How does a small antibody domain hold on to a helix that mixes acidic, polar and oily side chains? Each calls for different chemistry, and the binder's loops have to supply it all within a small area. Our target is the ATP-binding subunit ClpX 2 of the ATP-dependent Clp protease from Achromobacter, and our binder is a nanobody. All structures and binding effects here are computed, and only experiments could confirm them.

Here is the target sequence, which may be a single domain of the protein: MDEPKKRRRHKKQPEILRCSFCDKTQHEVRKLIAGLAVLICDECVDQCNAIIEDAELQEAKANPKSIPAYLQRQHEAVRRMLDKTLEVACLQTSSTIPSITATKH

And here is the starting nanobody: QVQLVESGGGLVQAGDSLTLSCAASGRTAIIFAVGWFRQHPGKEREFVASIRSRGGSTYYADSVKGRFTISRDDVKNMVYLQMNSLKPEDTAVYYCAAQINFRSAKRAENYQYWGQGTQVTVSS

Predicted complex (target, then binder):
């Protein structure tokens, strides 16, 4: 005796995977990330990050003691983004123009 | 916490075009989707169009597909509804709304913030 509700309702289409948050397919998003029994797409991850970032901002506004740690996290995040951007930009120019991106922050 | 202000409504003739604008302010980073709804005299609000903040997916009511286009400008926090080939049946108060949950972007009950509305009148 099996459980028909888990096996039957169009979940037997294994080539179509869907985000558990927004229901977009793997063909409609850039990435689909698997958990134990759920999937989340890159677009929903971006939305979750925005929600978390807003919550951290509201905490910094409400609690002055948290401001130094908040600012340090923001500075480190910006620095990491810059490093990745410069690394990729150097690849784009490495064959024709000498790299000028030697400085670390 | 999110404020929405519509603009661009007015009186036009059948066949004309009109662009509605929705300016969002406040905690805009948590917006999941912005939608346009309309209310005909004596009727309930009906879905017109919506656009998701991430990925830019758009949705349209059947009655406006091919005539209306929703778009957004993330830098200005603006959402636009381009309305072409307007008909007298499009006469309504148009509302901009913002959704902050992960539910369907096509249903008014899933939207938490609403603008004041702007009147669109299409005369024959």

Numbering runs sequentially along each chain, with no antibody scheme. In the starting model, the binder's CDR1 loop lies along the target helix: R27 forms a salt bridge with target D54, while I30, I31 and F32 gather around target Q47. From CDR2, R54 rests on the helix near its acidic E43 and D46, and R52 and S57 face a target loop carrying C22 and K24. From CDR3, F102 settles into a largely nonpolar patch. Each candidate is built from, and compared with, the best design so far, which we call the parent sequence.

We begin with R54Y and S57T together in CDR2, and predicted affinity decreases sharply. In the parent sequence, R54 lies against target E43, D46 and Q47, and S57 hydrogen-bonds to target K24. Tyrosine removes a positive charge beside acidic residues, while threonine keeps a hydroxyl but adds a methyl group. The candidate cannot be placed reliably on the target, and either change could be responsible.

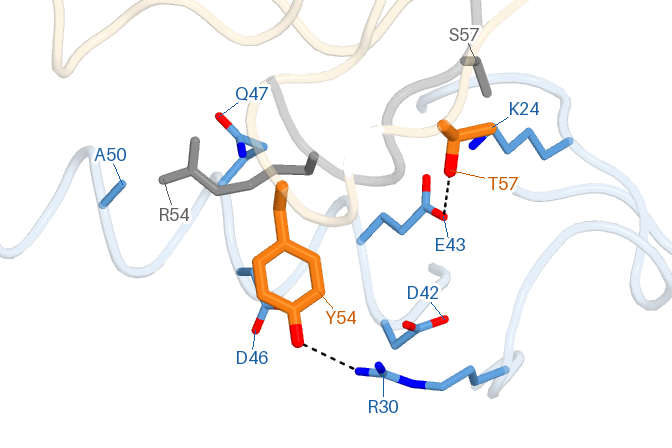
R54Y and S57T are shown with old side chains in gray, new ones in orange and target residues, including K24, E43, D46 and Q47, in blue. Throughout, dashed lines are the polar contacts of just the one model drawn; a bond that most other predictions lack is treated as absent in the text.

In CDR1, I30L with I31Y gives a predicted loss. Both isoleucines hydrogen-bond to target Q47 through their backbones, and I30 also touches target D54. Backbone bonds can survive a substitution in principle, but replacing beta-branched residues may shift the loop that presents them. That remains an inference, since the new binding geometry is uncertain.

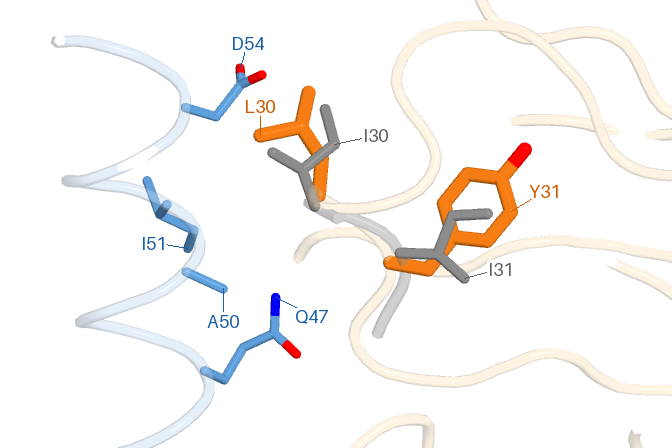
I30L and I31Y appear with target Q47, A50, I51 and D54.

With R54H alone, the modelled interaction gets much weaker. Histidine is shorter than arginine and mostly neutral, so it plausibly offers less to target E43 and D46. We have no dependable picture of its contacts, but we do learn that binder position 54 is sensitive on its own.

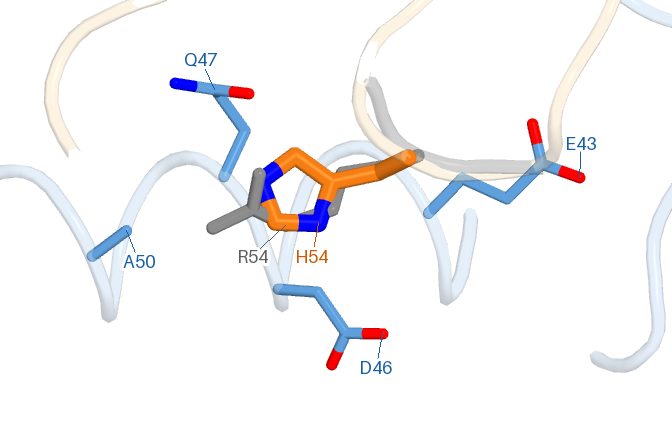
R54H is laid onto the parent sequence's pose, beside target E43, D46, Q47 and A50.

Next door, G55Y brings a large predicted loss. The binder's G55 only grazes target E43, yet glycine can matter by fitting tight spaces and allowing backbone angles that other residues resist. A tyrosine might crowd the interface or distort the CDR2 turn; the model is too unsettled to say which.

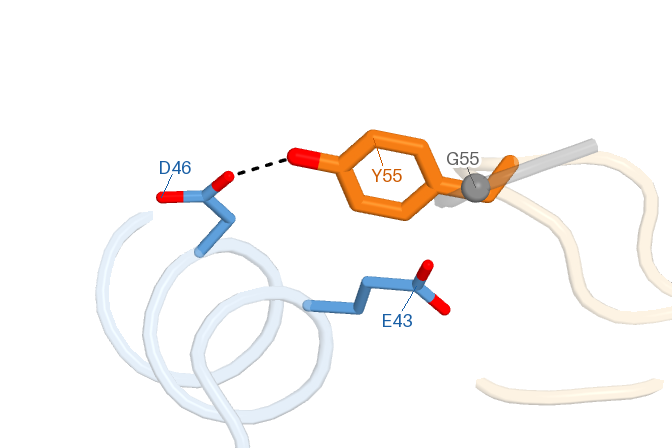
G55Y is drawn with target E43 and D46.

Now we try R52W, and predicted affinity falls steeply. This CDR2 arginine leans on target C22 and sits close to the like charge of target K24, so removing its charge might seem attractive. Yet no convincing complex emerges with tryptophan. Perhaps a broad, rigid ring cannot fit where a flexible chain does.

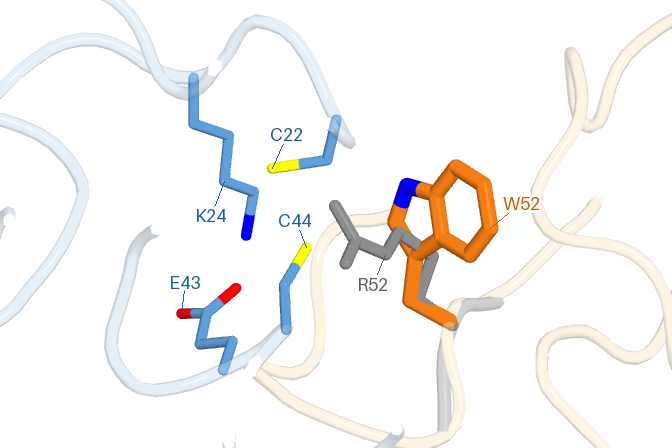
R52W is overlaid on the parent sequence's pose, with target C22, K24, E43 and C44.

Pairing F32G with S57A makes the modelled interaction weaker. The first change deletes the CDR1 ring that rests against target Q47, and the second deletes the CDR2 hydroxyl that bonds to target K24. Either subtraction could be costly, and the candidate has no well-defined placement to help us separate them.

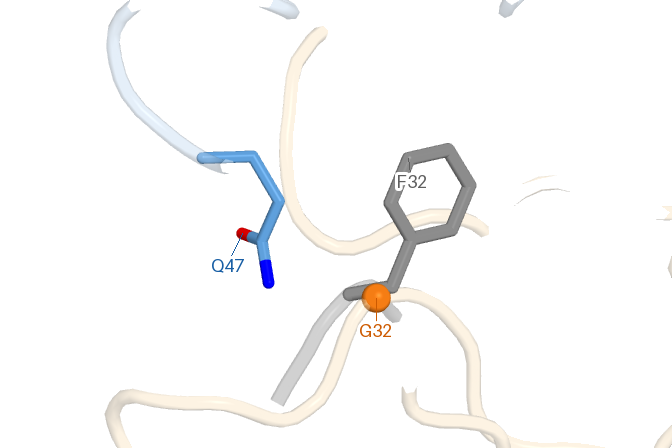
F32G is shown next to target Q47.

The candidate carrying R27N and G55S shows a large predicted loss. Binder R27 pairs with target D54 and lies against target Q58, and a short, neutral asparagine cannot form that salt bridge. Serine, meanwhile, restricts the CDR2 backbone where tyrosine has already fared badly. Both explanations are plausible, though the bound arrangement is unresolved.

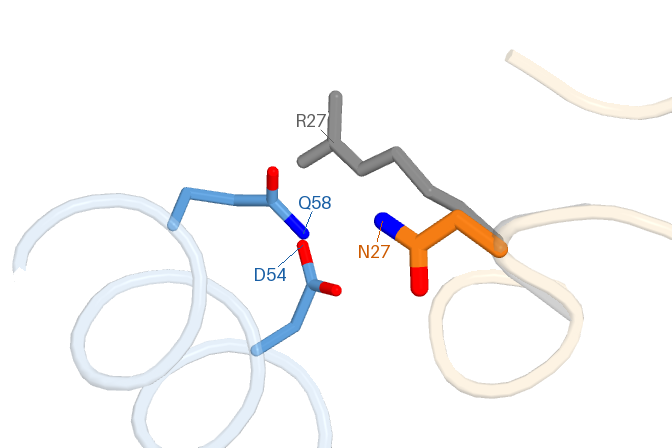
R27N is placed on the parent sequence's pose, near target D54 and Q58.

For S53G, predicted affinity decreases. This CDR2 serine makes only glancing contact with target Q47, and the glycine version yields no trustworthy pose, so contacts explain little here. One possibility is that extra flexibility between binder R52 and R54 makes their arrangement harder to maintain.

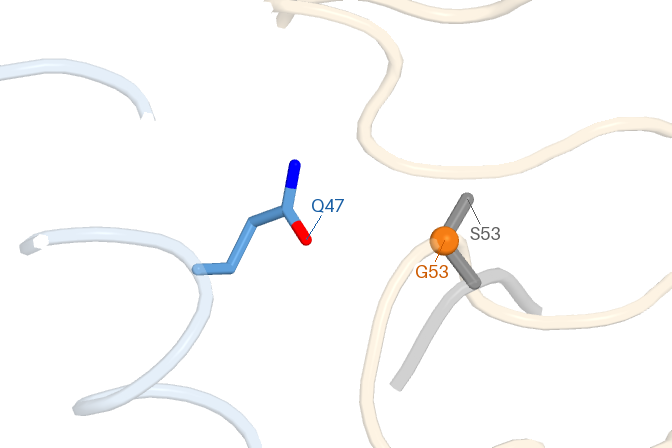
S53G appears alongside target Q47.

With R52F, the modelled interaction becomes far weaker. Phenylalanine is smaller than tryptophan, but it too leaves the nanobody without a clear position on the target. Both rings remove the possible repulsion from target K24, which suggests that whatever arginine supplies beside target C22, in shape or polarity, outweighs that penalty.

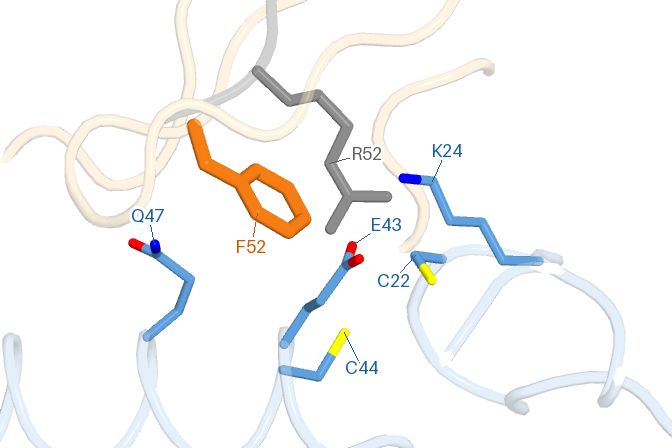
R52F is drawn among target C22, K24, E43, C44 and Q47.

Combining I30S with R52M produces a large predicted loss. Methionine offers a flexible, uncharged chain where arginine meets target C22, while serine strips away most of the CDR1 side chain beside target D54. The new contacts cannot be assigned, and because the changes come together, we cannot tell whether methionine alone would be tolerated.

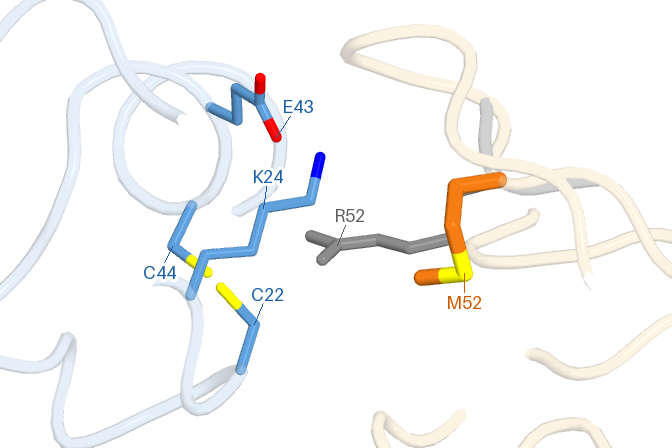
R52M is superimposed on the parent sequence's pose, with target C22, K24, E43 and C44.

When I30R accompanies F102Y, predicted affinity drops greatly. Binder F102 nestles among target F21, C44, Q47, C48 and I51, where an added hydroxyl might be buried without a partner. Arginine at binder position 30 could in principle reach target D54, but could also disturb CDR1. No reliable complex shows either event, so neither change takes the blame alone.

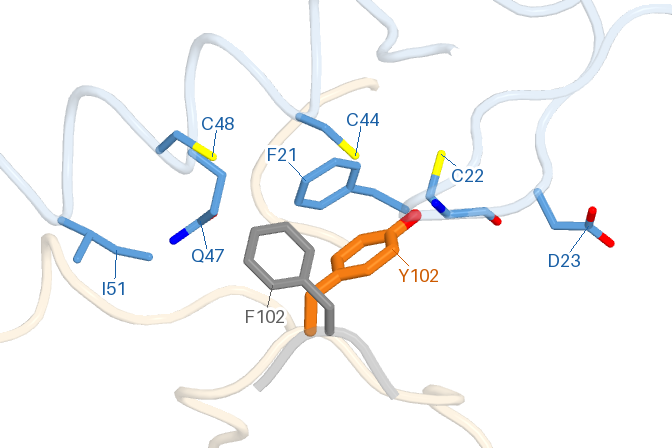
F102Y is laid onto the parent sequence's pose, among target residues including F21, C44, Q47, C48 and I51.

The conservative change R54K gives a predicted loss, though a smaller one than histidine does. Lysine keeps a long chain and a positive charge, which may preserve some attraction to target E43 and D46. It lacks arginine's flat guanidinium group, however, with its wider spread of hydrogen-bond donors. Where the lysine would actually sit is uncertain.

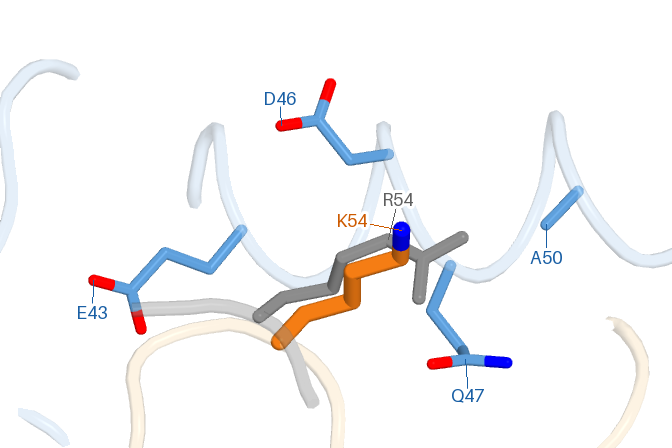
R54K is shown with target E43, D46, Q47 and A50.

At the same position, R54F makes the modelled interaction much weaker. Phenylalanine has bulk but neither charge nor side-chain hydrogen bonding to offer target E43, D46 and Q47. Although we cannot locate the ring with confidence, the result suggests that simply covering this polar surface is insufficient.

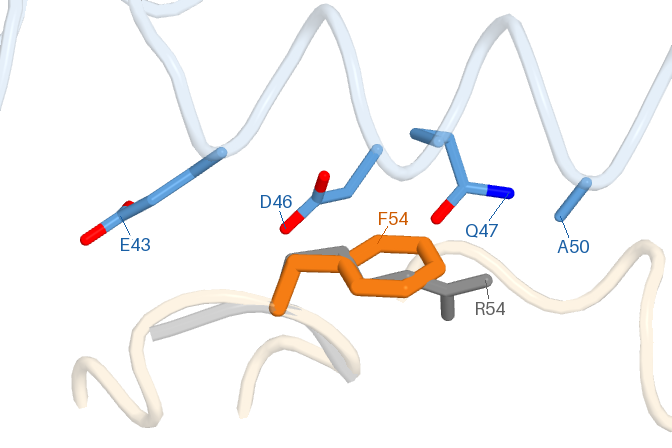
R54F is overlaid on the parent sequence's pose, beside target E43, D46, Q47 and A50.

R27K together with R52W leads to a steep decrease in predicted affinity. Lysine could in principle retain the salt bridge to target D54, but the candidate settles into no clear binding mode. Since tryptophan beside target C22 is already very costly alone, we learn little about lysine at binder position 27.

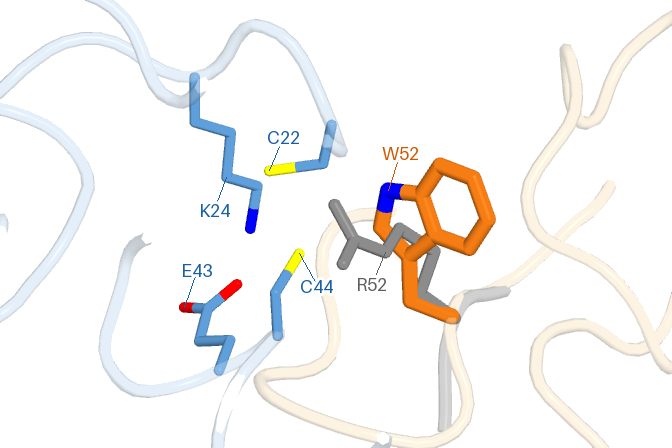
R52W from this pair is placed on the parent sequence's pose, near target C22, K24, E43 and C44.

Reversing a charge with R27D causes a large predicted loss. The arginine that pairs with target D54 and reaches target Q58 becomes a short carboxylate. Its contacts are unknown, but a lost salt bridge, perhaps compounded by repulsion from D54, is a natural reading.

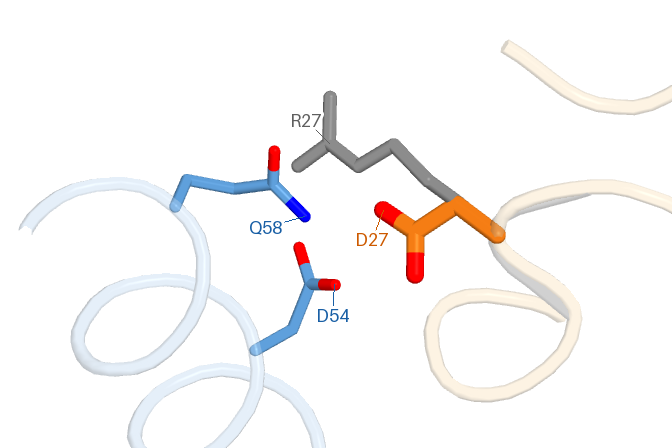
R27D is superimposed on the parent sequence's pose, with target D54 and Q58.

With R54N, predicted affinity decreases markedly, another large loss. Asparagine can hydrogen-bond, but it lacks the reach and charge that arginine brings to target E43, D46 and Q47, and the complex is poorly defined. Across the replacements at binder position 54, lysine costs least, consistent with a preference for a long, positive side chain.

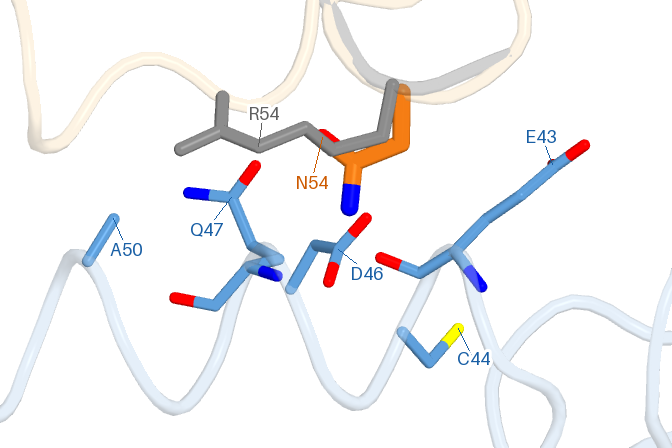
R54N is laid onto the parent sequence's pose, near target E43, C44, D46, Q47 and A50.

Back in CDR1, F32Y brings a large predicted gain. Phenylalanine rests against target Q47, and tyrosine does the same, so the contacts do not explain the improvement. The added hydroxyl may suit a partly polar environment while the ring preserves the packing, but no new hydrogen bond is evident for it. This change stands alone and so earns the credit, and we carry it forward in the new parent sequence.

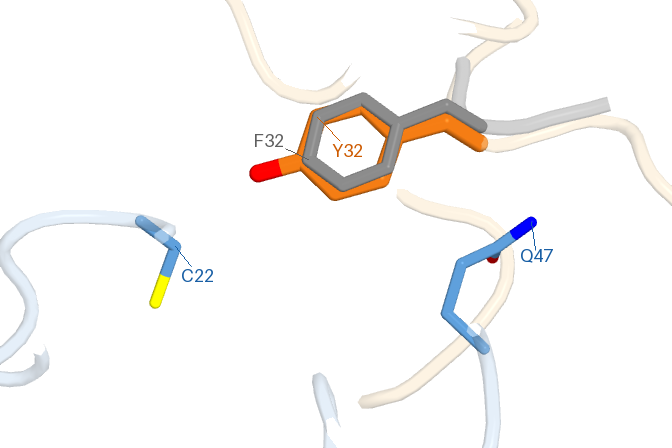
F32Y is drawn with target C22 and Q47.

Adding Q99G and R103G in CDR3 makes the modelled interaction stronger. Neither original residue has a persistent contact with the target, and G99 has none either. G103, however, forms a backbone-to-backbone hydrogen bond with target F21, right beside the binder's F102. Glycine may let the main chain approach more closely or turn more favorably, although we cannot divide the credit between the changes. Both are kept.

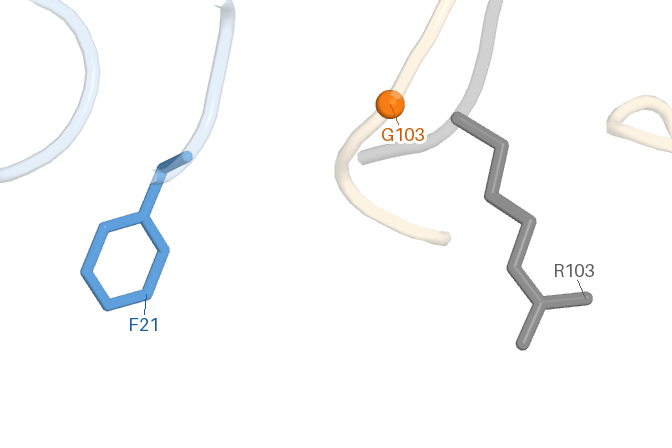
R103G is shown beside target F21.

The best design overall therefore carries F32Y, Q99G and R103G. Its predicted affinity is far higher than that of the starting nanobody, and its interface is modelled with moderate confidence.

Here is its sequence: QVQLVESGGGLVQAGDSLTLSCAASGRTAIIYAVGWFRQHPGKEREFVASIRSRGGSTYYADSVKGRFTISRDDVKNMVYLQMNSLKPEDTAVYYCAAGINFGSAKRAENYQYWGQGTQVTVSS

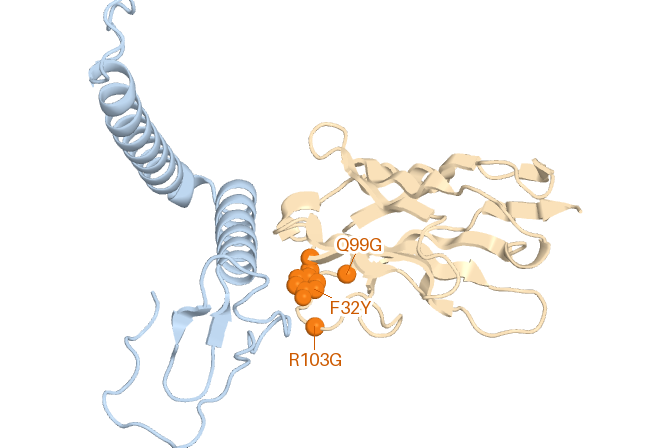
The whole final complex shows the target in pale blue and the binder in pale orange, with orange spheres marking the changes F32Y, Q99G and R103G.

So what does this target want from a binder? The predictions favor an interface organized around target Q47, which receives hydrogen bonds from the backbones of binder I30 and I31 and from binder R54, and lies against binder Y32 and F102. At position 32, tyrosine is strongly preferred to phenylalanine. At position 102, the best model keeps a nonpolar ring against target F21, C44, C48 and I51, and it favors the glycine pair at 99 and 103, with the latter bonding to the target backbone.

Around that center, the predictions favor arginine at binder position 27 for target D54, at 54 for the acidic stretch of helix, and at 52 despite the nearby target K24. They argue against an acid at 27, shorter or neutral residues at 54, aromatic rings at 52, bulk at 55 and glycine at 53. Keeping binder I30, I31, S57 and F102 is the cautious choice, although the evidence against replacing them comes only from paired changes.